# Fitting a helical minibinder to N-acetylglucosamine-6-phosphate isomerase

How does a small protein grip a surface that is greasy in one place, aromatic in another and charged at the edge? That was the problem posed by this site on N-acetylglucosamine-6-phosphate isomerase from Parvularculaceae, where a helical face of alanine, leucine and methionine lay between a cluster of tyrosines and a rim of arginines. All structures and outcomes here came from computational prediction, and none was tested experimentally.

The target sequence: MSLKTQKRLTLLGPESVGKTTLGERLARRFDTRLVREYGRTYDEQYMQTRFKQGKGWREQDFLTIAETHAAMRQALGPLAGPLLIEDTDELMTSVWAEYLLGAPSAKLESMARANLADHYILMTPETPWTDDGVRYAGRRDQRDWFFEAAKKRLDDWGASYTVITGADWDDRERQAMEIAEGMIS

The starting binder, 92 residues long: SLEEIIEEAFEEYEDKENEEAEEALSALFESILEELKDTIDGPEYEKVKKSFKKLAKKKNSTHVYLAFLSLLWQLISDEKDRKKEKEEEEEE

Predicted complex (target, then binder):
Amino acid sequence: MSLKTQKRLTLLGPESVGKTTLGERLARRFDTRLVREYGRTYDEQYMQTRFKQGKGWREQDFLTIAETHAAMRQALGPLAGPLLIEDTDELMTSVWAEYLLGAPSAKLESMARANLADHYILMTPETPWTDDGVRYAGRRDQRDWFFEAAKKRLDDWGASYTVITGADWDDRERQAMEIAEGMIS
Amino acid sequence: SLEEIIEEAFEEYEDKENEEAEEALSALFESILEELKDTIDGPEYEKVKKSFKKLAKKKNSTHVYLAFLSLLWQLISDEKDRKKEKEEEEEE
């Protein structure tokens, strides 16, 4: 087996749909690594100071988040097996940039399109909202917007993806496990 | 502990983007990476060391170095969880 056969499975979706927990379980099940979402760390560590100074999000913030995620992927890739799991990636960062800046970022979308995962799991916002540290977009109409914005990019960019539906968390996990198994079979 | 050292690095460097901060984080990262040999199994440690040293040879912004430190924290936590699961299986 060559290193070129490693597959990337990336989880996408609105806030509070359980992406991180699912990613952790997938990584344990397949004895691999999870590339965690960096945008939350960036918001909690760097943006809070800027907010106190009356400043807001800039395109450069999202470019930094995307660059950092890519570096994390590069660091973890050699430590993973035939499957690498990602909790979001540059595609979802581009959705957040559009939401928070009020307009899409062509630079960020170009970066995301150049680095598409082998397969995406797009999670619907049918599960009840829970507080997982998200401060921006927890309402159902906002979560629907994030779902649709991600889906439109997947469709427009010709990405391979599966939508996971339903309100039952155990069933969502089962669907994800079957998808991941199919990728490395 | 390594966790405390990593937390202090975030507090000290989270809003600094300059050559002095980059050099300090690079040196701290190397020190933390060497300390991991006592926590991570030898073969796995060698993979971690190789991957992260290769990336750390490049000039990285402070945000990237801090992200590398957070990844090392995650690897420590994962290793501890794996050992607990293994111990529970052996007690059956």

The binder laid helices 3 and 4 across the site, with helix 1 at one side. A script chose the mutations, and each candidate was built from and compared with the template, meaning the best design so far. Mutated positions always refer to the binder.

## The arginine rim and the tyrosine cluster

The first candidate carried E to D at position 44, L to V at 66 and D to E at 78. E44 had formed a salt bridge with target R33, D78 had only grazed that arginine, and L66 had no regular partner. The combination was expected to enhance affinity, and it became the template. D44 gave up its bridge, V66 brushed target Y38 and T41, and E78 paired with target R33 and R36. Glutamate's extra methylene plausibly supplied the reach, though its contribution was not isolated.

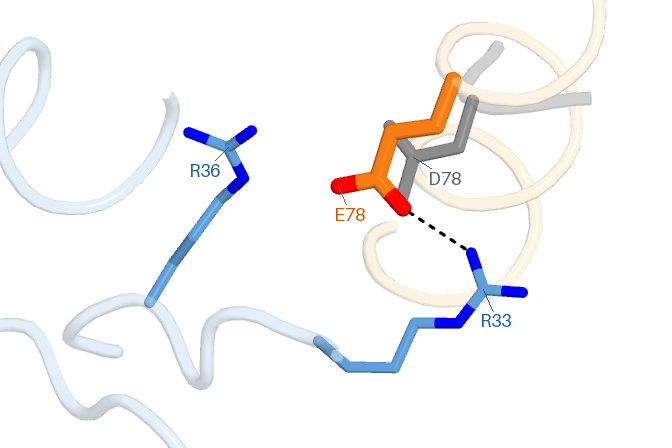
D to E at position 78 beside target R33 and R36, with the old side chain gray, the new one orange and target residues blue. In every panel, a dashed line is a polar contact in that particular model; the text counts only contacts that most of the models share.

Next came S to T at position 51, H to N at 63 and S to M at 70. S51 had hydrogen-bonded to the backbone of target A75, and S70 had been free. H63 had nestled among target Y38, Y42, Y46 and T64, hydrogen-bonding to Y38. A large reduction in affinity was expected. N63 found hydrogen bonds and M70 met target Y38 and T41, but T51 lost the backbone bond and N63 no longer packed against target Y42 or T64. The new contacts apparently could not compensate.

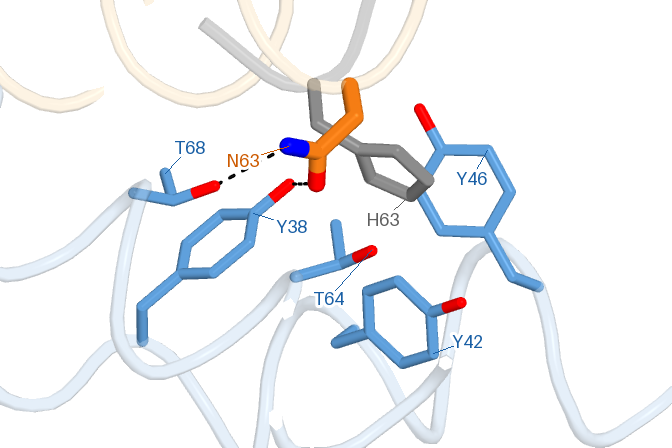
H to N at position 63 among target Y38, Y42, Y46, T64 and T68.

The same mutations at 51 and 63 were then joined by F to L at position 10, whose ring had rested on target Q45 and Y46. This candidate, too, was expected to reduce affinity sharply. N63 stayed among the tyrosines, but L10 lost touch with the target and T51 again lacked the backbone bond. Leucine was probably too short to replace the ring.

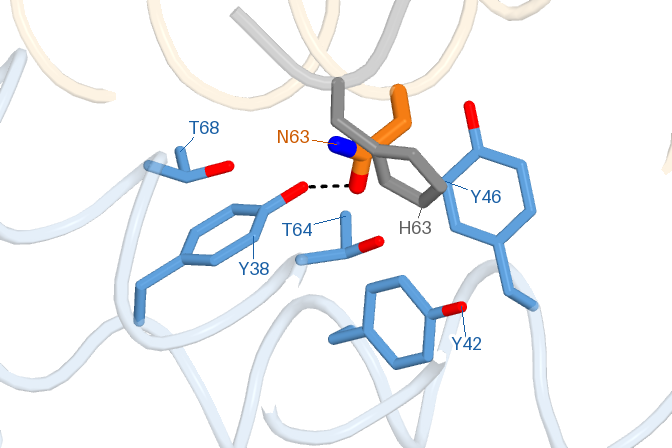
H to N at position 63, with target Y38, Y42, Y46, T64 and T68 drawn.

## The hydrophobic face and its borders

Another candidate combined D to I at position 44, S to F at 51 and N to Y at 60. D44 had skimmed target L79, S51 had held its backbone bond, and N60 had no stable contact. Expected affinity fell steeply. I44 and Y60 made only glancing contacts. F51 settled on target Q74 and A75 while binder F52 and L55 lost their hold there, suggesting that the ring displaced its own neighbours.

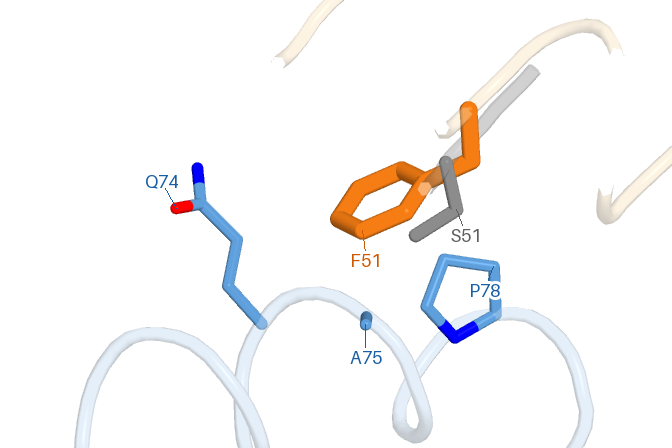
S to F at position 51 near target Q74, A75 and P78.

What about K to I at position 47, A to V at 67 and L to V at 71? K47 had brushed target P78 and L79, A67 had sat against target Y38 and M72, and L71 against target M72 and L76. These mutations were expected to reduce affinity greatly, and no reliable binding arrangement emerged. A branched valine may have crowded the space that suited alanine.

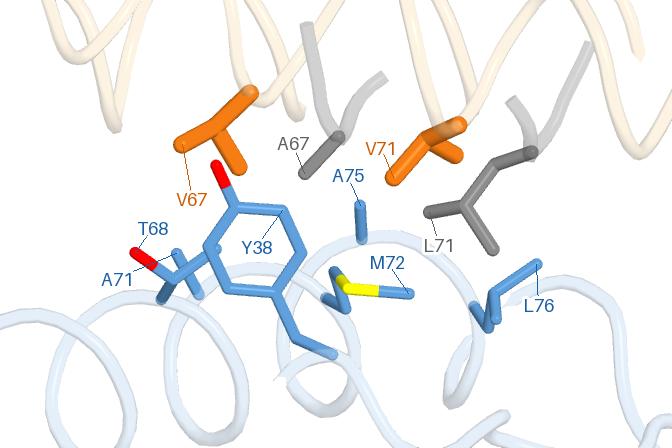
A to V at position 67 and L to V at 71, near target Y38, M72 and L76.

The script then made E to K at position 14, Q to G at 74 and R to I at 82. E14 had lightly touched target Y46 and Q53, and R82 had lain near the like charge of target R33. Binder Q74 had hydrogen-bonded to target R36 and the backbone of target L34. The expected loss of affinity was large, with the binder's placement left uncertain. Glycine could offer no side-chain bonds and may also have loosened the helix.

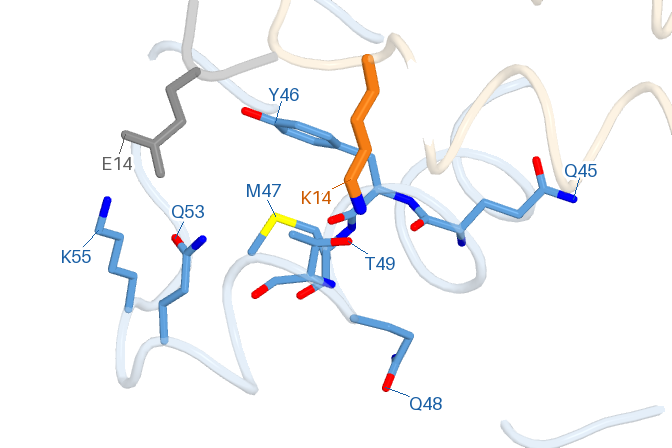
E to K at position 14 near target Y46, Q53 and K55, with the variant overlaid on the template's pose.

I to F at position 6 came with N to D at 60 and F to Y at 68. I6 had leaned on target Q45, N60 had been free, and F68 had covered target A71, M72 and A75. Affinity was expected to drop substantially. No dependable complex was predicted, so any explanation was tentative, but a hydroxyl would be awkward to bury against those nonpolar side chains.

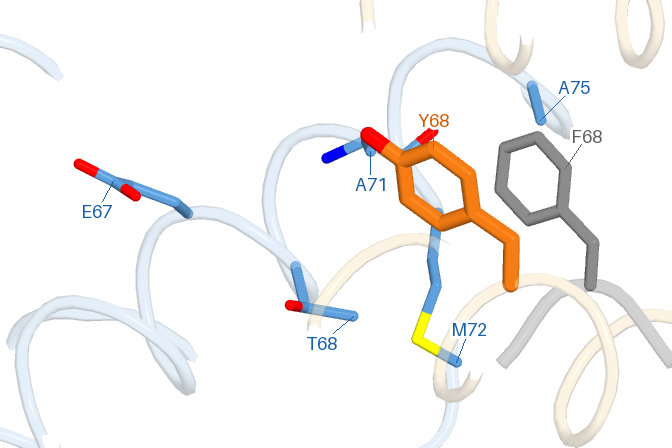
F to Y at position 68 near target A71, M72 and A75, with the variant superimposed on the template's pose.

F to Y at position 68 returned alongside V to Q at 66 and Q to V at 74. Besides that nonpolar patch, these positions had supplied light contact with target Y38 and T41 and hydrogen bonds to target L34 and R36. This set was expected to reduce affinity. The binder shifted, and helix 1 lost its packing. Y68 retained only target A71, Q66 had no lasting partner, and V74 merely grazed target R36. Both nonpolar packing and polar anchoring seemed to have suffered.

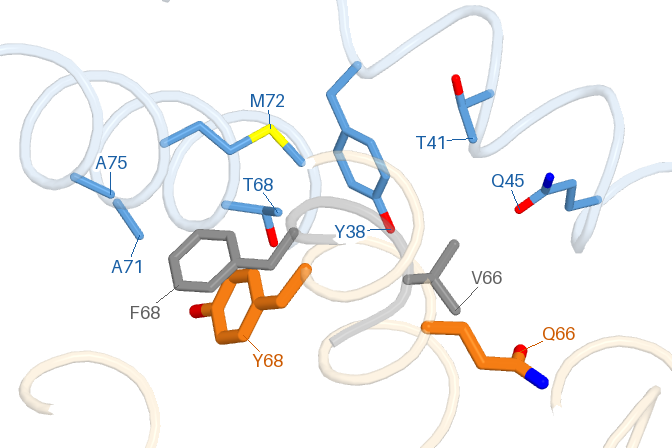
F to Y at position 68 and V to Q at 66, with target Y38, T41, A71, M72 and A75.

## Around the edges of the site

The next candidate had I to L at position 6, D to W at 15 and E to R at 78. I6 had contacted target Q45, D15 had brushed target Y46, and E78 had bridged to target R33 and R36. Much lower affinity was expected, and the binder found no convincing position. Placing an arginine opposite arginines probably turned attraction into repulsion.

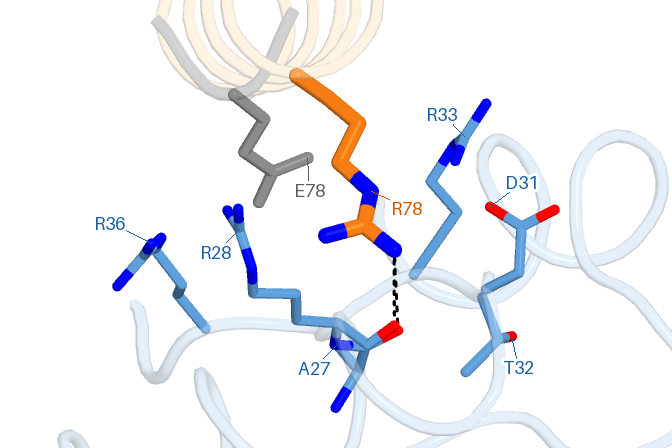
E to R at position 78 facing target R33 and R36.

A to E at position 56 was combined with L to V at 71 and R to E at 82. A56 had no regular contact, L71 had packed against target M72 and L76, and R82 had sat near target R33. The mutations were expected to reduce affinity. Neither glutamate found a partner, so removing the like charge brought no new salt bridge. V71 kept leucine's partners, but binder L55 and F68 lost packing, perhaps because the face fitted less evenly.

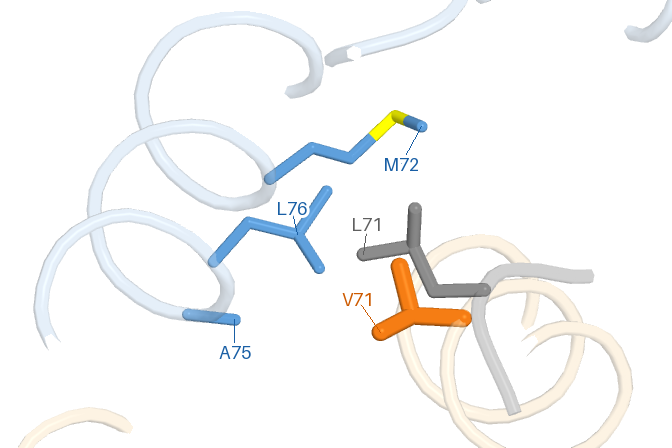
L to V at position 71 against target M72, A75 and L76.

Then came K to Q at position 58, K to F at 59 and W to H at 73, none of which had made lasting contact with the target. Together they were expected to enhance affinity, and this candidate became the template. F59 and binder V64 now packed on target A71, while Q58 and H73 stayed free. Binder I6 lost its packing, and E78 kept only its bridge to target R33. Extending the hydrophobic cover was a plausible source of the gain, although phenylalanine was never introduced alone.

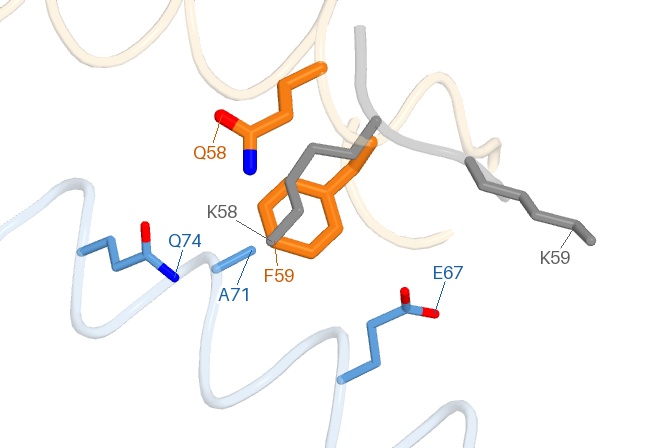
K to F at position 59 and K to Q at 58, near target E67, A71 and Q74.

## Helix 4 along the interface

L to V at position 75 arrived with E to A at 78 and E to I at 79. L75 had lain against target R33, L76 and L79, and both glutamates had paired with target R33. A severe reduction in affinity was expected, and no trustworthy pose was found. The likely cost was stripping that arginine of its acidic partners while shortening the side chain beside it.

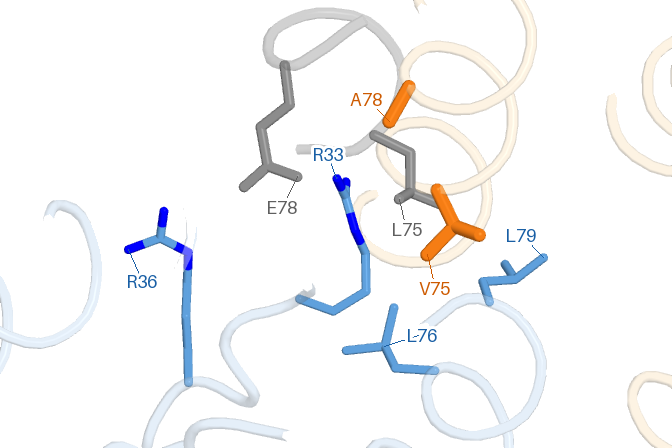
L to V at position 75 and E to A at 78, with target R33, R36, L76 and L79.

The following candidate carried F to Q at position 59, L to R at 71 and E to F at 78. The old residues had engaged target A71, target M72 and L76, and target R33, respectively. Expected affinity was far below the template's, again without a well-defined complex. Burying an arginine against methionine and leucine would be costly, though the other mutations also removed a ring and an acid.

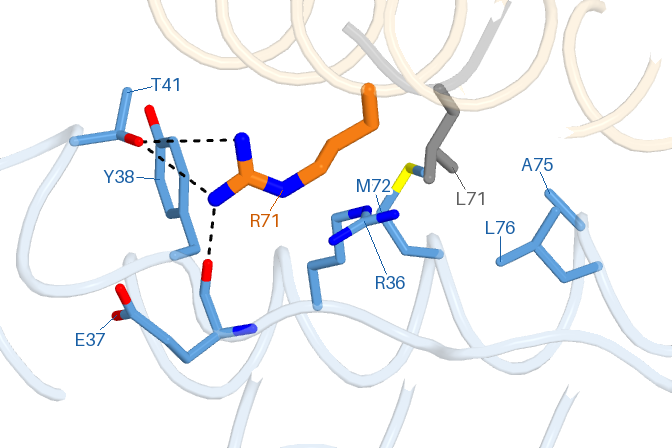
L to R at position 71 near target Y38, M72, A75 and L76.

## The aromatic contacts and their neighbours

F to V at position 10 accompanied L to N at 55 and H to L at 63. F10 had rested on target Q45 and Y46, L55 on target Q74 and A75, and H63 in the tyrosine cluster. These mutations were expected to reduce affinity heavily. V10 hardly reached the target, N55 moved to target A71, and L63 kept only target Y42 and Y46. Leucine could not hydrogen-bond to target Y38, which suggested that hydrophobicity alone was insufficient there.

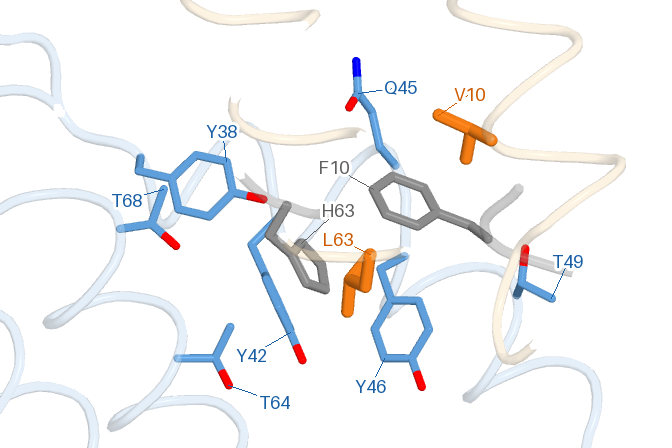
H to L at position 63 and F to V at 10, with target Y38, Y42, Q45 and Y46.

L to N at position 55 was also paired with L to Q at 75 and E to Q at 85. L55 had packed on target Q74 and A75, L75 on target R33, L76 and L79, and E85 had bridged to target R28. Reduced affinity was expected. The binder moved, N55 made only faint contacts, Q75 kept just target L76, and Q85 lost the bridge. Neutral amides seemed poor substitutes for either leucine packing or charge.

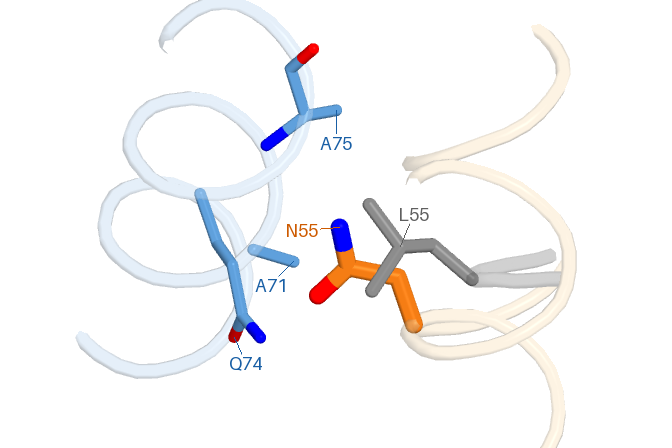
L to N at position 55 beside target A71, Q74 and A75.

Y to Q at position 13 came with H to N at 63 and E to G at 79. Y13 had packed on target Y46, H63 had occupied the tyrosine cluster, and E79 had paired with target R33. The candidate was expected to reduce affinity. N63 preserved histidine's partners, whereas Q13 and G79 lost theirs and binder E14 parted from target R58. Those losses offered the likelier explanation. The milder decline also suggested that asparagine at 63 had not caused the earlier steep ones by itself.

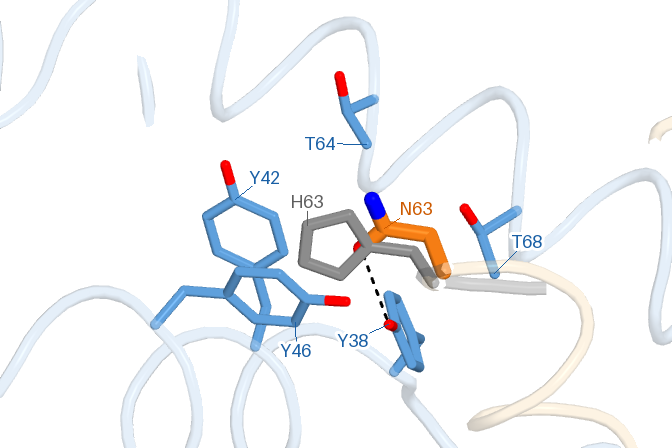
H to N at position 63, surrounded by target Y38, Y42, Y46, T64 and T68.

The script also tried E to L at position 14, F to M at 59 and E to S at 85. E14 had formed a salt bridge with target R58, F59 had covered target A71, and E85 had paired with target R28. The expected reduction in affinity was large. L14 packed on target Y46 as binder Y13 left it, M59 touched target E67 and A71, and S85 had no partner. Binder V64 and E79 lost contacts too. The new packing apparently did not repay the lost charge pairs.

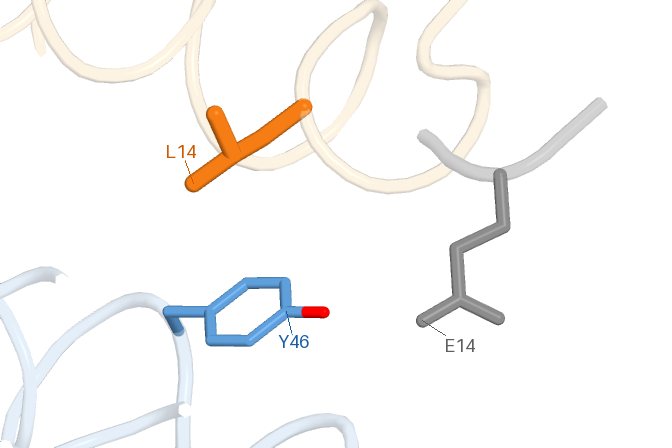
E to L at position 14 beside target Y46, with the template overlaid on the variant's pose.

## What the target asked of a binder

The best design overall was the template carrying D44, Q58, F59, V66, H73 and E78. It had a confidently predicted interface and was expected to enhance affinity greatly over the starting binder.

Its sequence: SLEEIIEEAFEEYEDKENEEAEEALSALFESILEELKDTIDGPDYEKVKKSFKKLAKQFNSTHVYVAFLSLLHQLISEEKDRKKEKEEEEEE

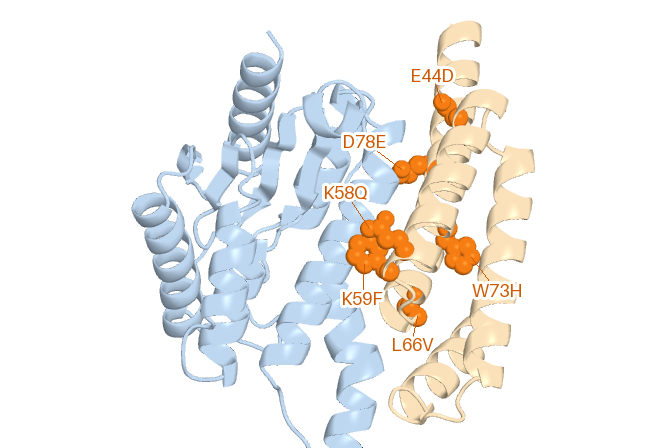
The whole final complex, with the target pale blue, the binder pale orange and side chains that differ from the start shown as orange spheres.

Because mutations came in groups, the lessons for single positions remained inferences. Over the target's hydrophobic face, the predictions favored nonpolar side chains at binder V48, F52, L55, F59, V64, F68, L71 and L75, with a small alanine at 67. At the tyrosine cluster, they favored rings at binder F10 and Y13, and a residue such as H63 that could both pack and hydrogen-bond.

Around the rim, they favored glutamates at binder 14 for target R58, at 78 and 79 for target R33, and at 85 for target R28. Binder Q74 supplied hydrogen bonds to target L34 and R36, and R82 paired with target D31 despite the nearby R33.

The predictions disfavored candidates that put bulk or branching at 51 or 67, placed polar or charged groups on the hydrophobic face, shortened the packing side chains, or took away the acids facing the target's arginines.